# Designing a minibinder for a DUF5675 domain-containing protein

The target is a DUF5675 domain-containing protein from the Parcubacteria group.

Target sequence: MAIQLFITNQKSGWTRLWSLQNHKGKVKKTFSYRMFILNESGSVREFEVSRDALVPTFIKRKQSKYGIDGEAPPNKIQKPYNARIRTDGKKGFRLELYESGVGKKNNKNVILGTGKVLRKHIQIHIGPGCSEGCFLLTGWTKGREKFKRAIKQMIVQDKSRGIKKAEEFIVRVEKR

Starting binder: MKEFLEKAPDGSLSEAAKDGQVEFILNSKSSPKELKKDLKKFLKENPNLSKRERSTEKFLFRAALILKKEMQ

The predicted pose of the binder on its target:
């Protein structure tokens, strides 16, 4: 069984978001939400993520034709997302969401968003920071390293038990 | 054997306690109905659990049942 990440609707505190273009004047407080990571070996790890996007709009309605302010659609009507590890670039270790059969063949960076709009590079990555629909961890570098360590430990645990999907990831997003 | 109520320094359930609950459910031969009864009994017998701890127990129960289904 793949490693399962559950991004819940359970609020855990506050974090910050800002825009890519001007983060000095557009920093906003937002809720952080609990995320649980489970593997087939029965290990559980807990993190906090933001679920909001600053662009095009910060949350003003419960639901729009694009979802909640560019957030990846909750899987209430869609299959869970797949994810893959990325380590390149300034963001470092992160998971990138994708859906099989969406976009070009062999794409591992595209999901189907609200209104049938393809969304690229929706990730669980380091935060606080800029978000256009990603799930941002809390705790900056320390939070990212804790997340990386947990994922690597859970992979090793499942591999030691002969679990075939030890390096595969499923991300489930609860409806808010 | 690990304690289900082991707490971290911040008063939350420890990783060991959460692991113990999930591992128990995944390895149990009991039906989902029997496991739900066990959860209800556990929560009733532990009235001092915080709201956060209760929410954690209930969530991990649902999550573990989802995973158990996928393993079949």

Nothing here is measured in a lab: the structures and the effect of every substitution are computed predictions.

## Helices 1 and 3 around the target's Leu38 and Gly42

Step 1. Does changing the binder's leucine 26 to phenylalanine and leucine 67 to valine favour or disfavour binding?

Result: Neither, in the prediction, so the starting design remains the running best. In helix 1, Phe26 rests on the target's Glu40 and Gly42, which Leu26 only grazes. In helix 3, Leu67 covers the target's Met1, Gln4, Phe6 and Leu38; the shorter valine loses Leu38, while the binder's Ile66 settles against the target's Phe6. Gains and losses may cancel.

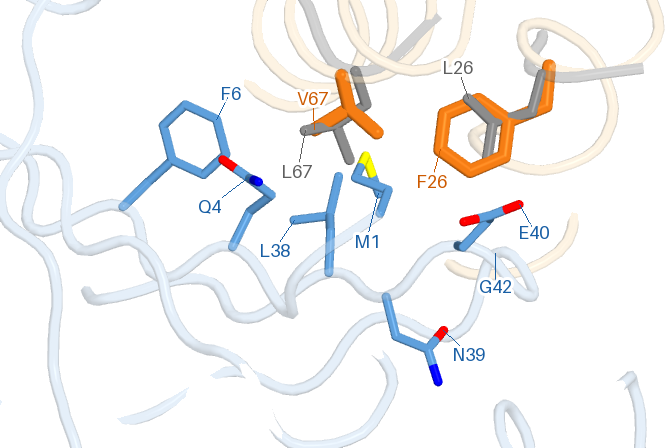
Leucine 26 to phenylalanine and leucine 67 to valine near the target's Phe6, Leu38 and Gly42, with old side chains gray, new ones orange and target residues blue. Only one of the repeated predictions is pictured each time, with dashes for its possible hydrogen bonds; the text goes by what most predictions agree on, which may be fewer bonds.

Step 2. With glutamate 23 to tyrosine and serine 55 to alanine, does the binder gain or lose affinity?

Result: It gains predicted affinity and becomes the running best. Glu23 in helix 1 skims the target's Gly42, and tyrosine adds only faint contact with Ser41 and Arg161. In helix 3, Ala55 gives up serine's hydrogen bond to the target's Gln10. These contacts do not explain the gain, though alanine generally suits a helix better than serine.

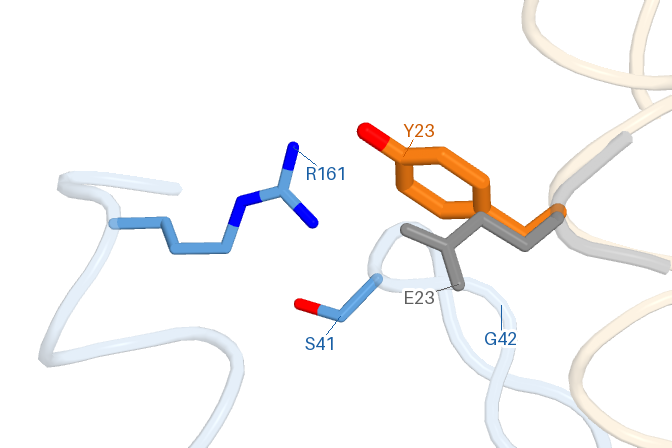
Glutamate 23 to tyrosine, with the target's Ser41, Gly42 and Arg161.

Step 3. Could lysine 18 to methionine, tyrosine 23 to glutamine and glutamate 57 to histidine weaken the interaction?

Result: Unlikely; they are predicted to strengthen it, and all three join the running best. Met18 in helix 1 keeps lysine's packing on the target's Val44 but loses the salt bridge to Glu46. Gln23 lies more firmly on the target's Gly42, while position 57 makes no lasting contact either way. A nonpolar methionine beside valine may help, but no substitution can be credited alone.

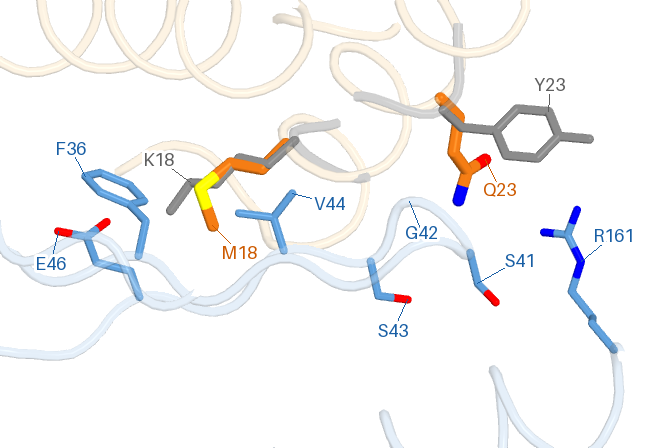
Lysine 18 to methionine and tyrosine 23 to glutamine, with the target's Gly42, Val44 and Glu46.

## The target's N-terminal patch and neighbouring strands

Step 4. What would you expect leucine 67 to valine and glutamate 70 to asparagine to do to binding strength?

Result: Probably nothing, according to the prediction, and neither is kept. Val67 still reaches the target's Gln4, Phe6 and Leu38, but not Met1. Further along helix 3, Asn70 trades a salt bridge with the target's Arg172 for packing on Met1. That bridge seems dispensable here, perhaps because the binder's Ala63 and Ile66 pick up contacts.

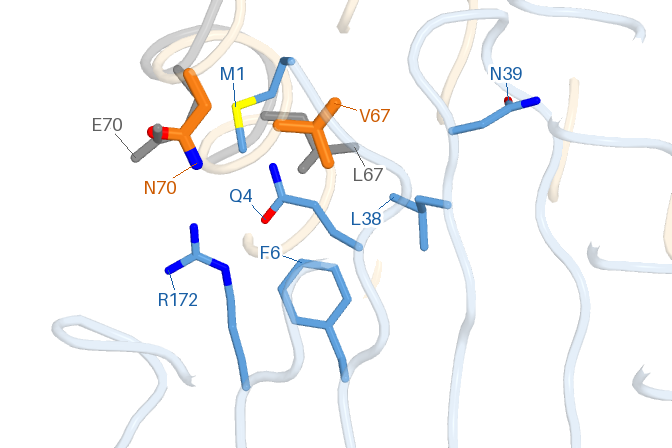
Leucine 67 to valine and glutamate 70 to asparagine, with the target's Met1, Phe6, Leu38 and Arg172.

Step 5. Do arginine 52 to aspartate, phenylalanine 59 to isoleucine and leucine 67 to lysine, all in helix 3, improve binding?

Result: No, they bring a large predicted regression and are dropped. Asp52 escapes the like charge of the target's Arg34 and hydrogen-bonds to Gln10, but forfeits the salt bridge to Glu46. Phe59 lies on the target's Phe6, Thr8 and Phe36; isoleucine swaps Phe6 for Gln10. Lys67 leaves its largely nonpolar patch to pair with the target's Glu40. The new polar bonds apparently cannot replace the lost packing.

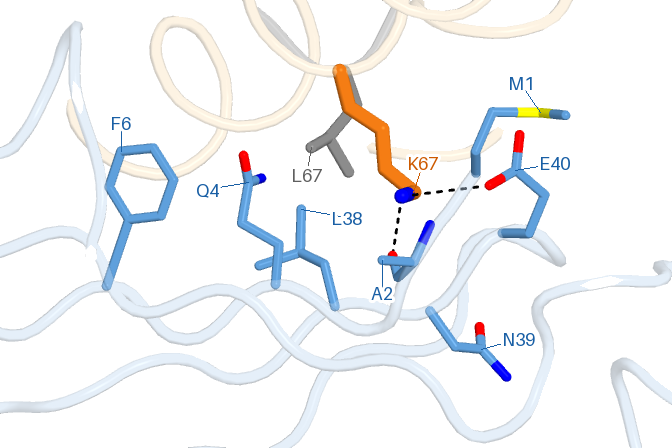
Leucine 67 to lysine, with the target's Phe6, Leu38 and Glu40.

Step 6. What is the binding outcome of aspartate 19 to leucine and leucine 67 to phenylalanine?

Result: A large predicted reduction, so the running best stands. Asp19 in helix 1 touches the target's Ser43, hydrogen-bonds to the Val44 backbone and forms a salt bridge with Arg45. Leucine can make neither bond and only rests on Gly42. The bulkier Phe67 reaches the target's Asn39 but loses Phe6. Either loss could be responsible.

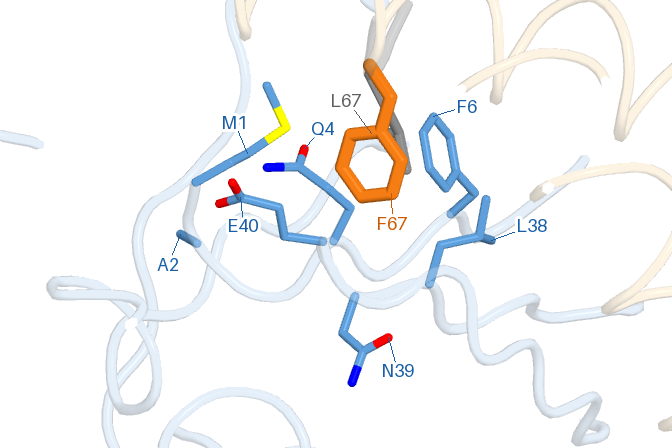
Leucine 67 to phenylalanine, with the target's Phe6, Leu38 and Asn39.

## The target's arginines and aromatic patch

Step 7. Do glutamate 15 to proline and isoleucine 66 to valine favour or disfavour binding?

Result: They disfavour predicted binding and are set aside. Glu15 in helix 1 forms a salt bridge with the target's Arg45, whereas proline makes no stable contact and may disturb the helix. In helix 3, Val66 sits closer to the target's Phe6 and Arg172 than isoleucine does, so position 15 is the likelier cause.

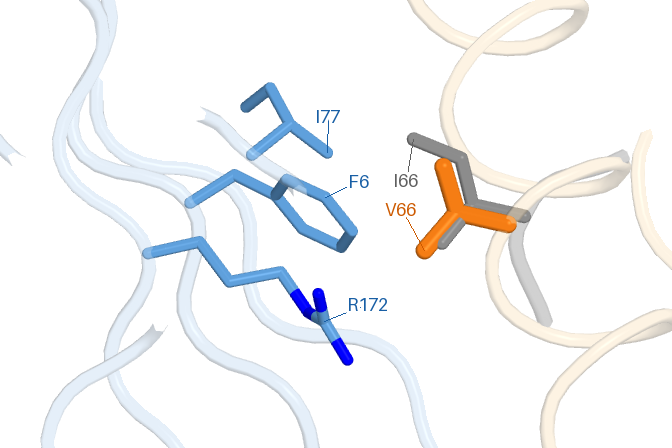
Isoleucine 66 to valine, with the target's Phe6, Ile77 and Arg172.

Step 8. Is affinity gained or lost with alanine 55 to valine, phenylalanine 59 to histidine and leucine 60 to tryptophan?

Result: Predicted affinity falls sharply, and none is kept. The modelled placement is too uncertain to read new contacts. Plausibly, the more polar histidine is a poor partner for the target's Phe6 and Phe36, or tryptophan crowds the space where Leu60 meets the target's Val44.

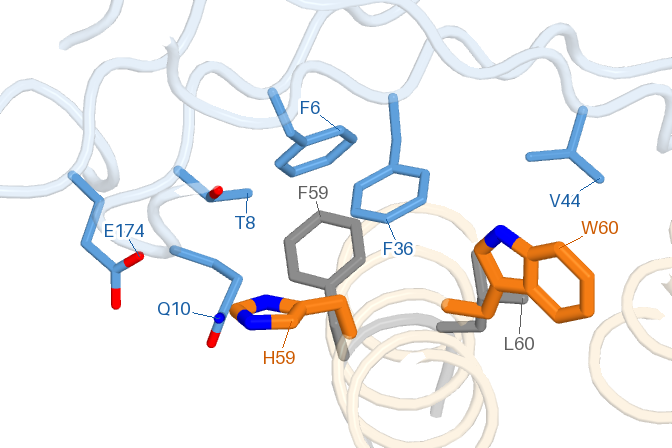
Phenylalanine 59 to histidine and leucine 60 to tryptophan, with the target's Phe6, Phe36 and Val44.

Step 9. Could glutamine 23 to glutamate and glutamate 70 to isoleucine weaken the interaction?

Result: Yes, they are predicted to weaken it and are not adopted. Glu23 still lies on the target's Gly42 but restores a negative charge. Ile70 exchanges the salt bridge with the target's Arg172 for contact with Met1. Asn70 makes the same exchange in step 4 without a net cost, so the bridge alone is an unconvincing explanation.

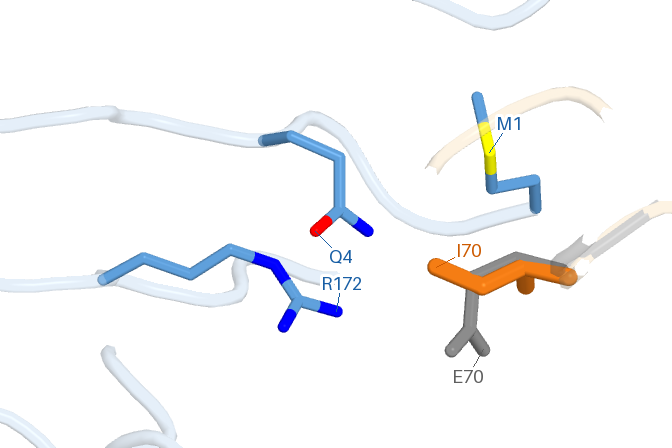
Glutamate 70 to isoleucine, with the target's Met1, Gln4 and Arg172.

Step 10. What might leucine 26 to alanine and phenylalanine 59 to leucine do to binding strength?

Result: They probably weaken it greatly, the prediction says, and both are discarded. Ala26 loses only light contact with the target's Glu40 and Gly42. Leu59, like isoleucine earlier, keeps the target's Thr8 and Phe36 but misses Phe6. The binder's Val22 also lifts off the target's Leu38 and Gly42. The repetition suggests that position 59 needs a ring to span both target phenylalanines.

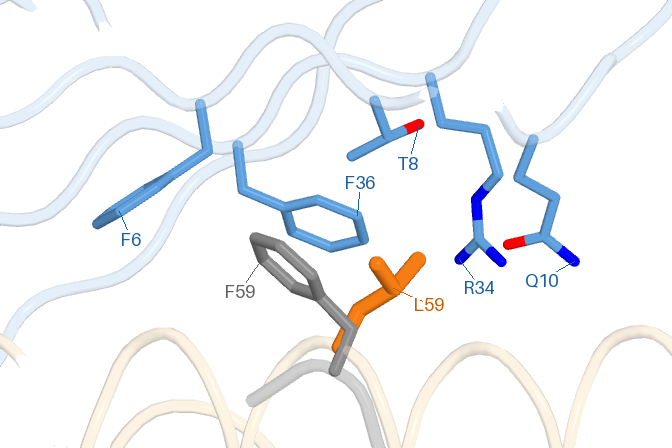
Phenylalanine 59 to leucine, with the target's Phe6, Thr8, Gln10 and Phe36.

Step 11. Do arginine 52 to glutamate and leucine 67 to alanine represent an improvement?

Result: No, a predicted regression, leaving the running best unchanged. Glu52 might be expected to attract the target's Arg34, yet it only brushes it and loses the bridge to Glu46. Ala67 retains just the target's Met1, leaving Gln4, Phe6 and Leu38. Alanine is probably too small for a site where valine suffices.

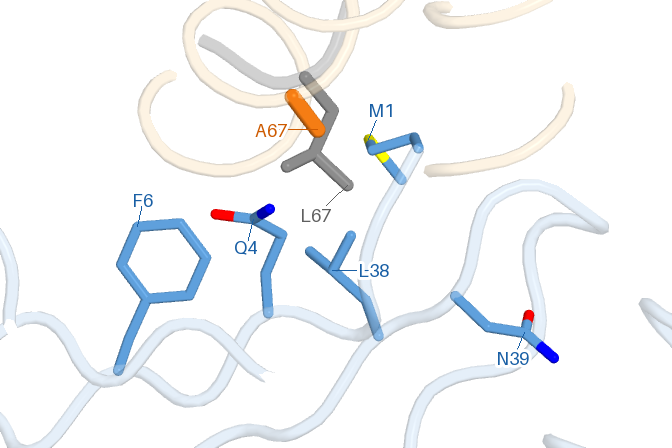
Leucine 67 to alanine, with the target's Met1, Gln4, Phe6 and Leu38.

## Helix 1 and its neighbours on helix 3

Step 12. What is the binding outcome of methionine 18 to phenylalanine and glutamine 23 to asparagine?

Result: A steep predicted reduction, and neither is retained. Packing on the target's Val44 and Gly42, respectively, fades to glancing contact. The rigid ring may fit less well than flexible methionine, and asparagine may be too short.

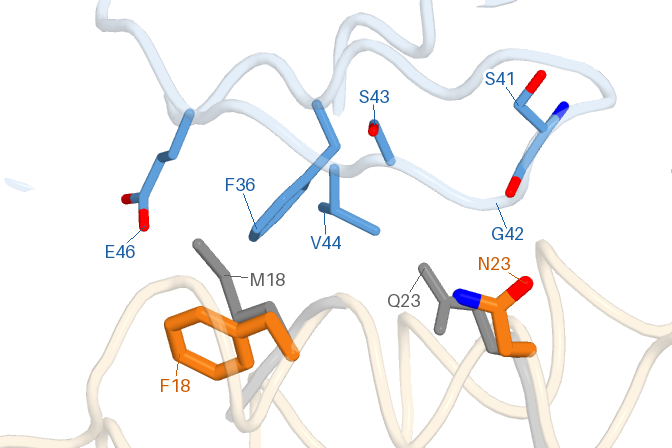
Methionine 18 to phenylalanine and glutamine 23 to asparagine, with the target's Gly42 and Val44.

Step 13. Do glutamine 21 to phenylalanine and phenylalanine 24 to tyrosine favour or disfavour binding?

Result: They favour predicted binding, giving a new running best. Neither helix 1 position holds a contact with the target before or after, so contacts offer no explanation. An effect on the binder's own fold is possible.

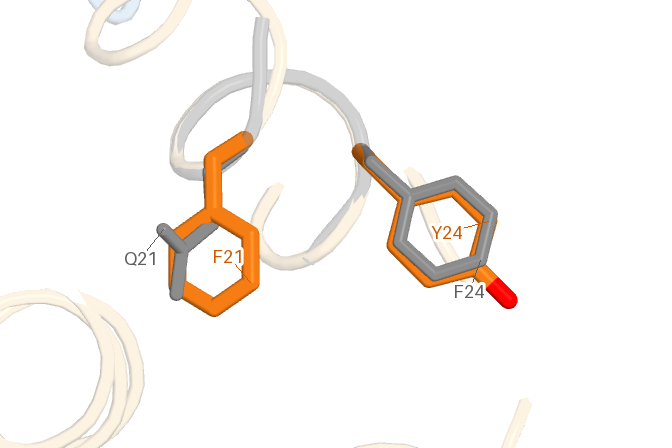
Glutamine 21 to phenylalanine and phenylalanine 24 to tyrosine, with no target residue near enough to draw.

Step 14. Does the binder gain or lose affinity with leucine 26 to aspartate, leucine 67 to histidine and glutamate 70 to lysine?

Result: It loses much predicted affinity, and the variant is dropped. Asp26 loses leucine's faint contact with the target. His67 hydrogen-bonds to the backbone of the target's Glu40 but leaves Gln4 and Phe6. Lys70 puts a positive charge beside the target's Arg172, likely turning attraction into repulsion.

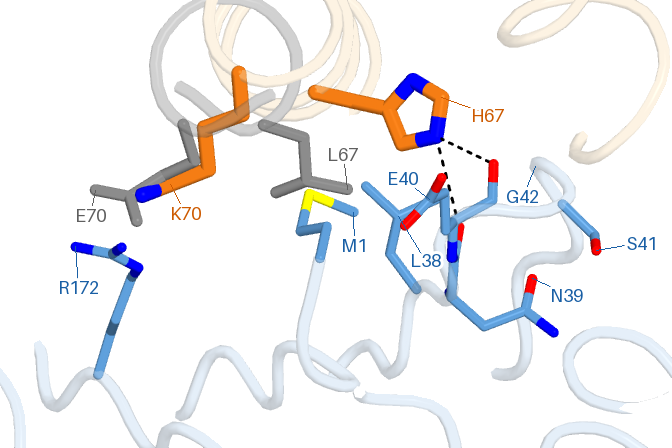
Leucine 67 to histidine and glutamate 70 to lysine, with the target's Met1, Leu38, Glu40 and Arg172.

Step 15. Could methionine 18 to tryptophan, alanine 55 to glycine and phenylalanine 59 to isoleucine weaken the interaction?

Result: Yes, they are predicted to weaken it greatly, and none is kept. Trp18, like phenylalanine, only skims the target's Val44. Gly55 loses a light touch on the target's Arg34 and may loosen helix 3. Ile59 again misses the target's Phe6.

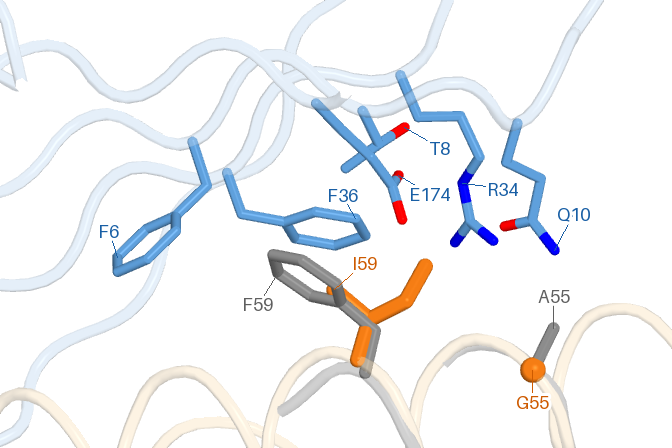
Phenylalanine 59 to isoleucine and alanine 55 to glycine, with the target's Phe6, Gln10, Arg34 and Phe36.

## The interface as a whole

The best design comes from step 13 and carries Met18, Phe21, Gln23, Tyr24, Ala55 and His57. Its interface is confidently modelled, and its predicted binding is far better than the starting design's.

Final binder: MKEFLEKAPDGSLSEAAMDGFVQYILNSKSSPKELKKDLKKFLKENPNLSKRERATHKFLFRAALILKKEMQ

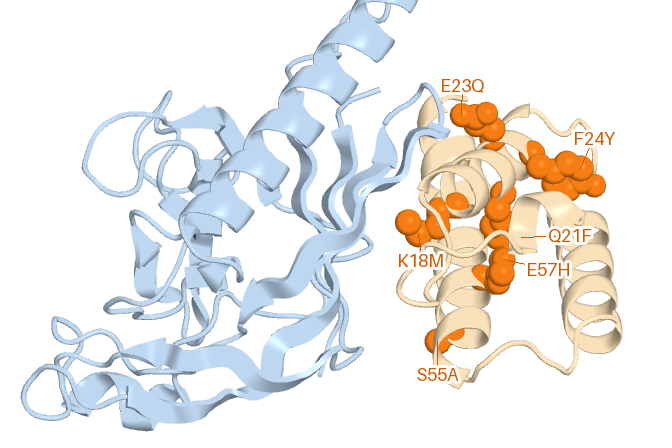
The final complex, with the target pale blue, the binder pale orange and side chains that differ from the start as orange spheres.

Because the substitutions come in groups, preferences at single positions are inferences. The predictions favour a nonpolar centre, with binder Phe59 spanning the target's Phe6 and Phe36, and leucine or valine at 67 reaching Phe6. Binder Val22 and Leu60 add packing on the target's Val44, where flexible Met18 also fits, and Gln23 covers the target's Gly42.

Around that centre, they favour keeping binder Glu15 and Asp19 against the target's Arg45, and binder Arg52 against Glu46. Binder Glu70 pairs with the target's Arg172, although asparagine appears tolerated. They disfavour replacing Phe59, aromatic rings at 18, acids at 52, lysine at 70, and tiny, aromatic or charged side chains at 67.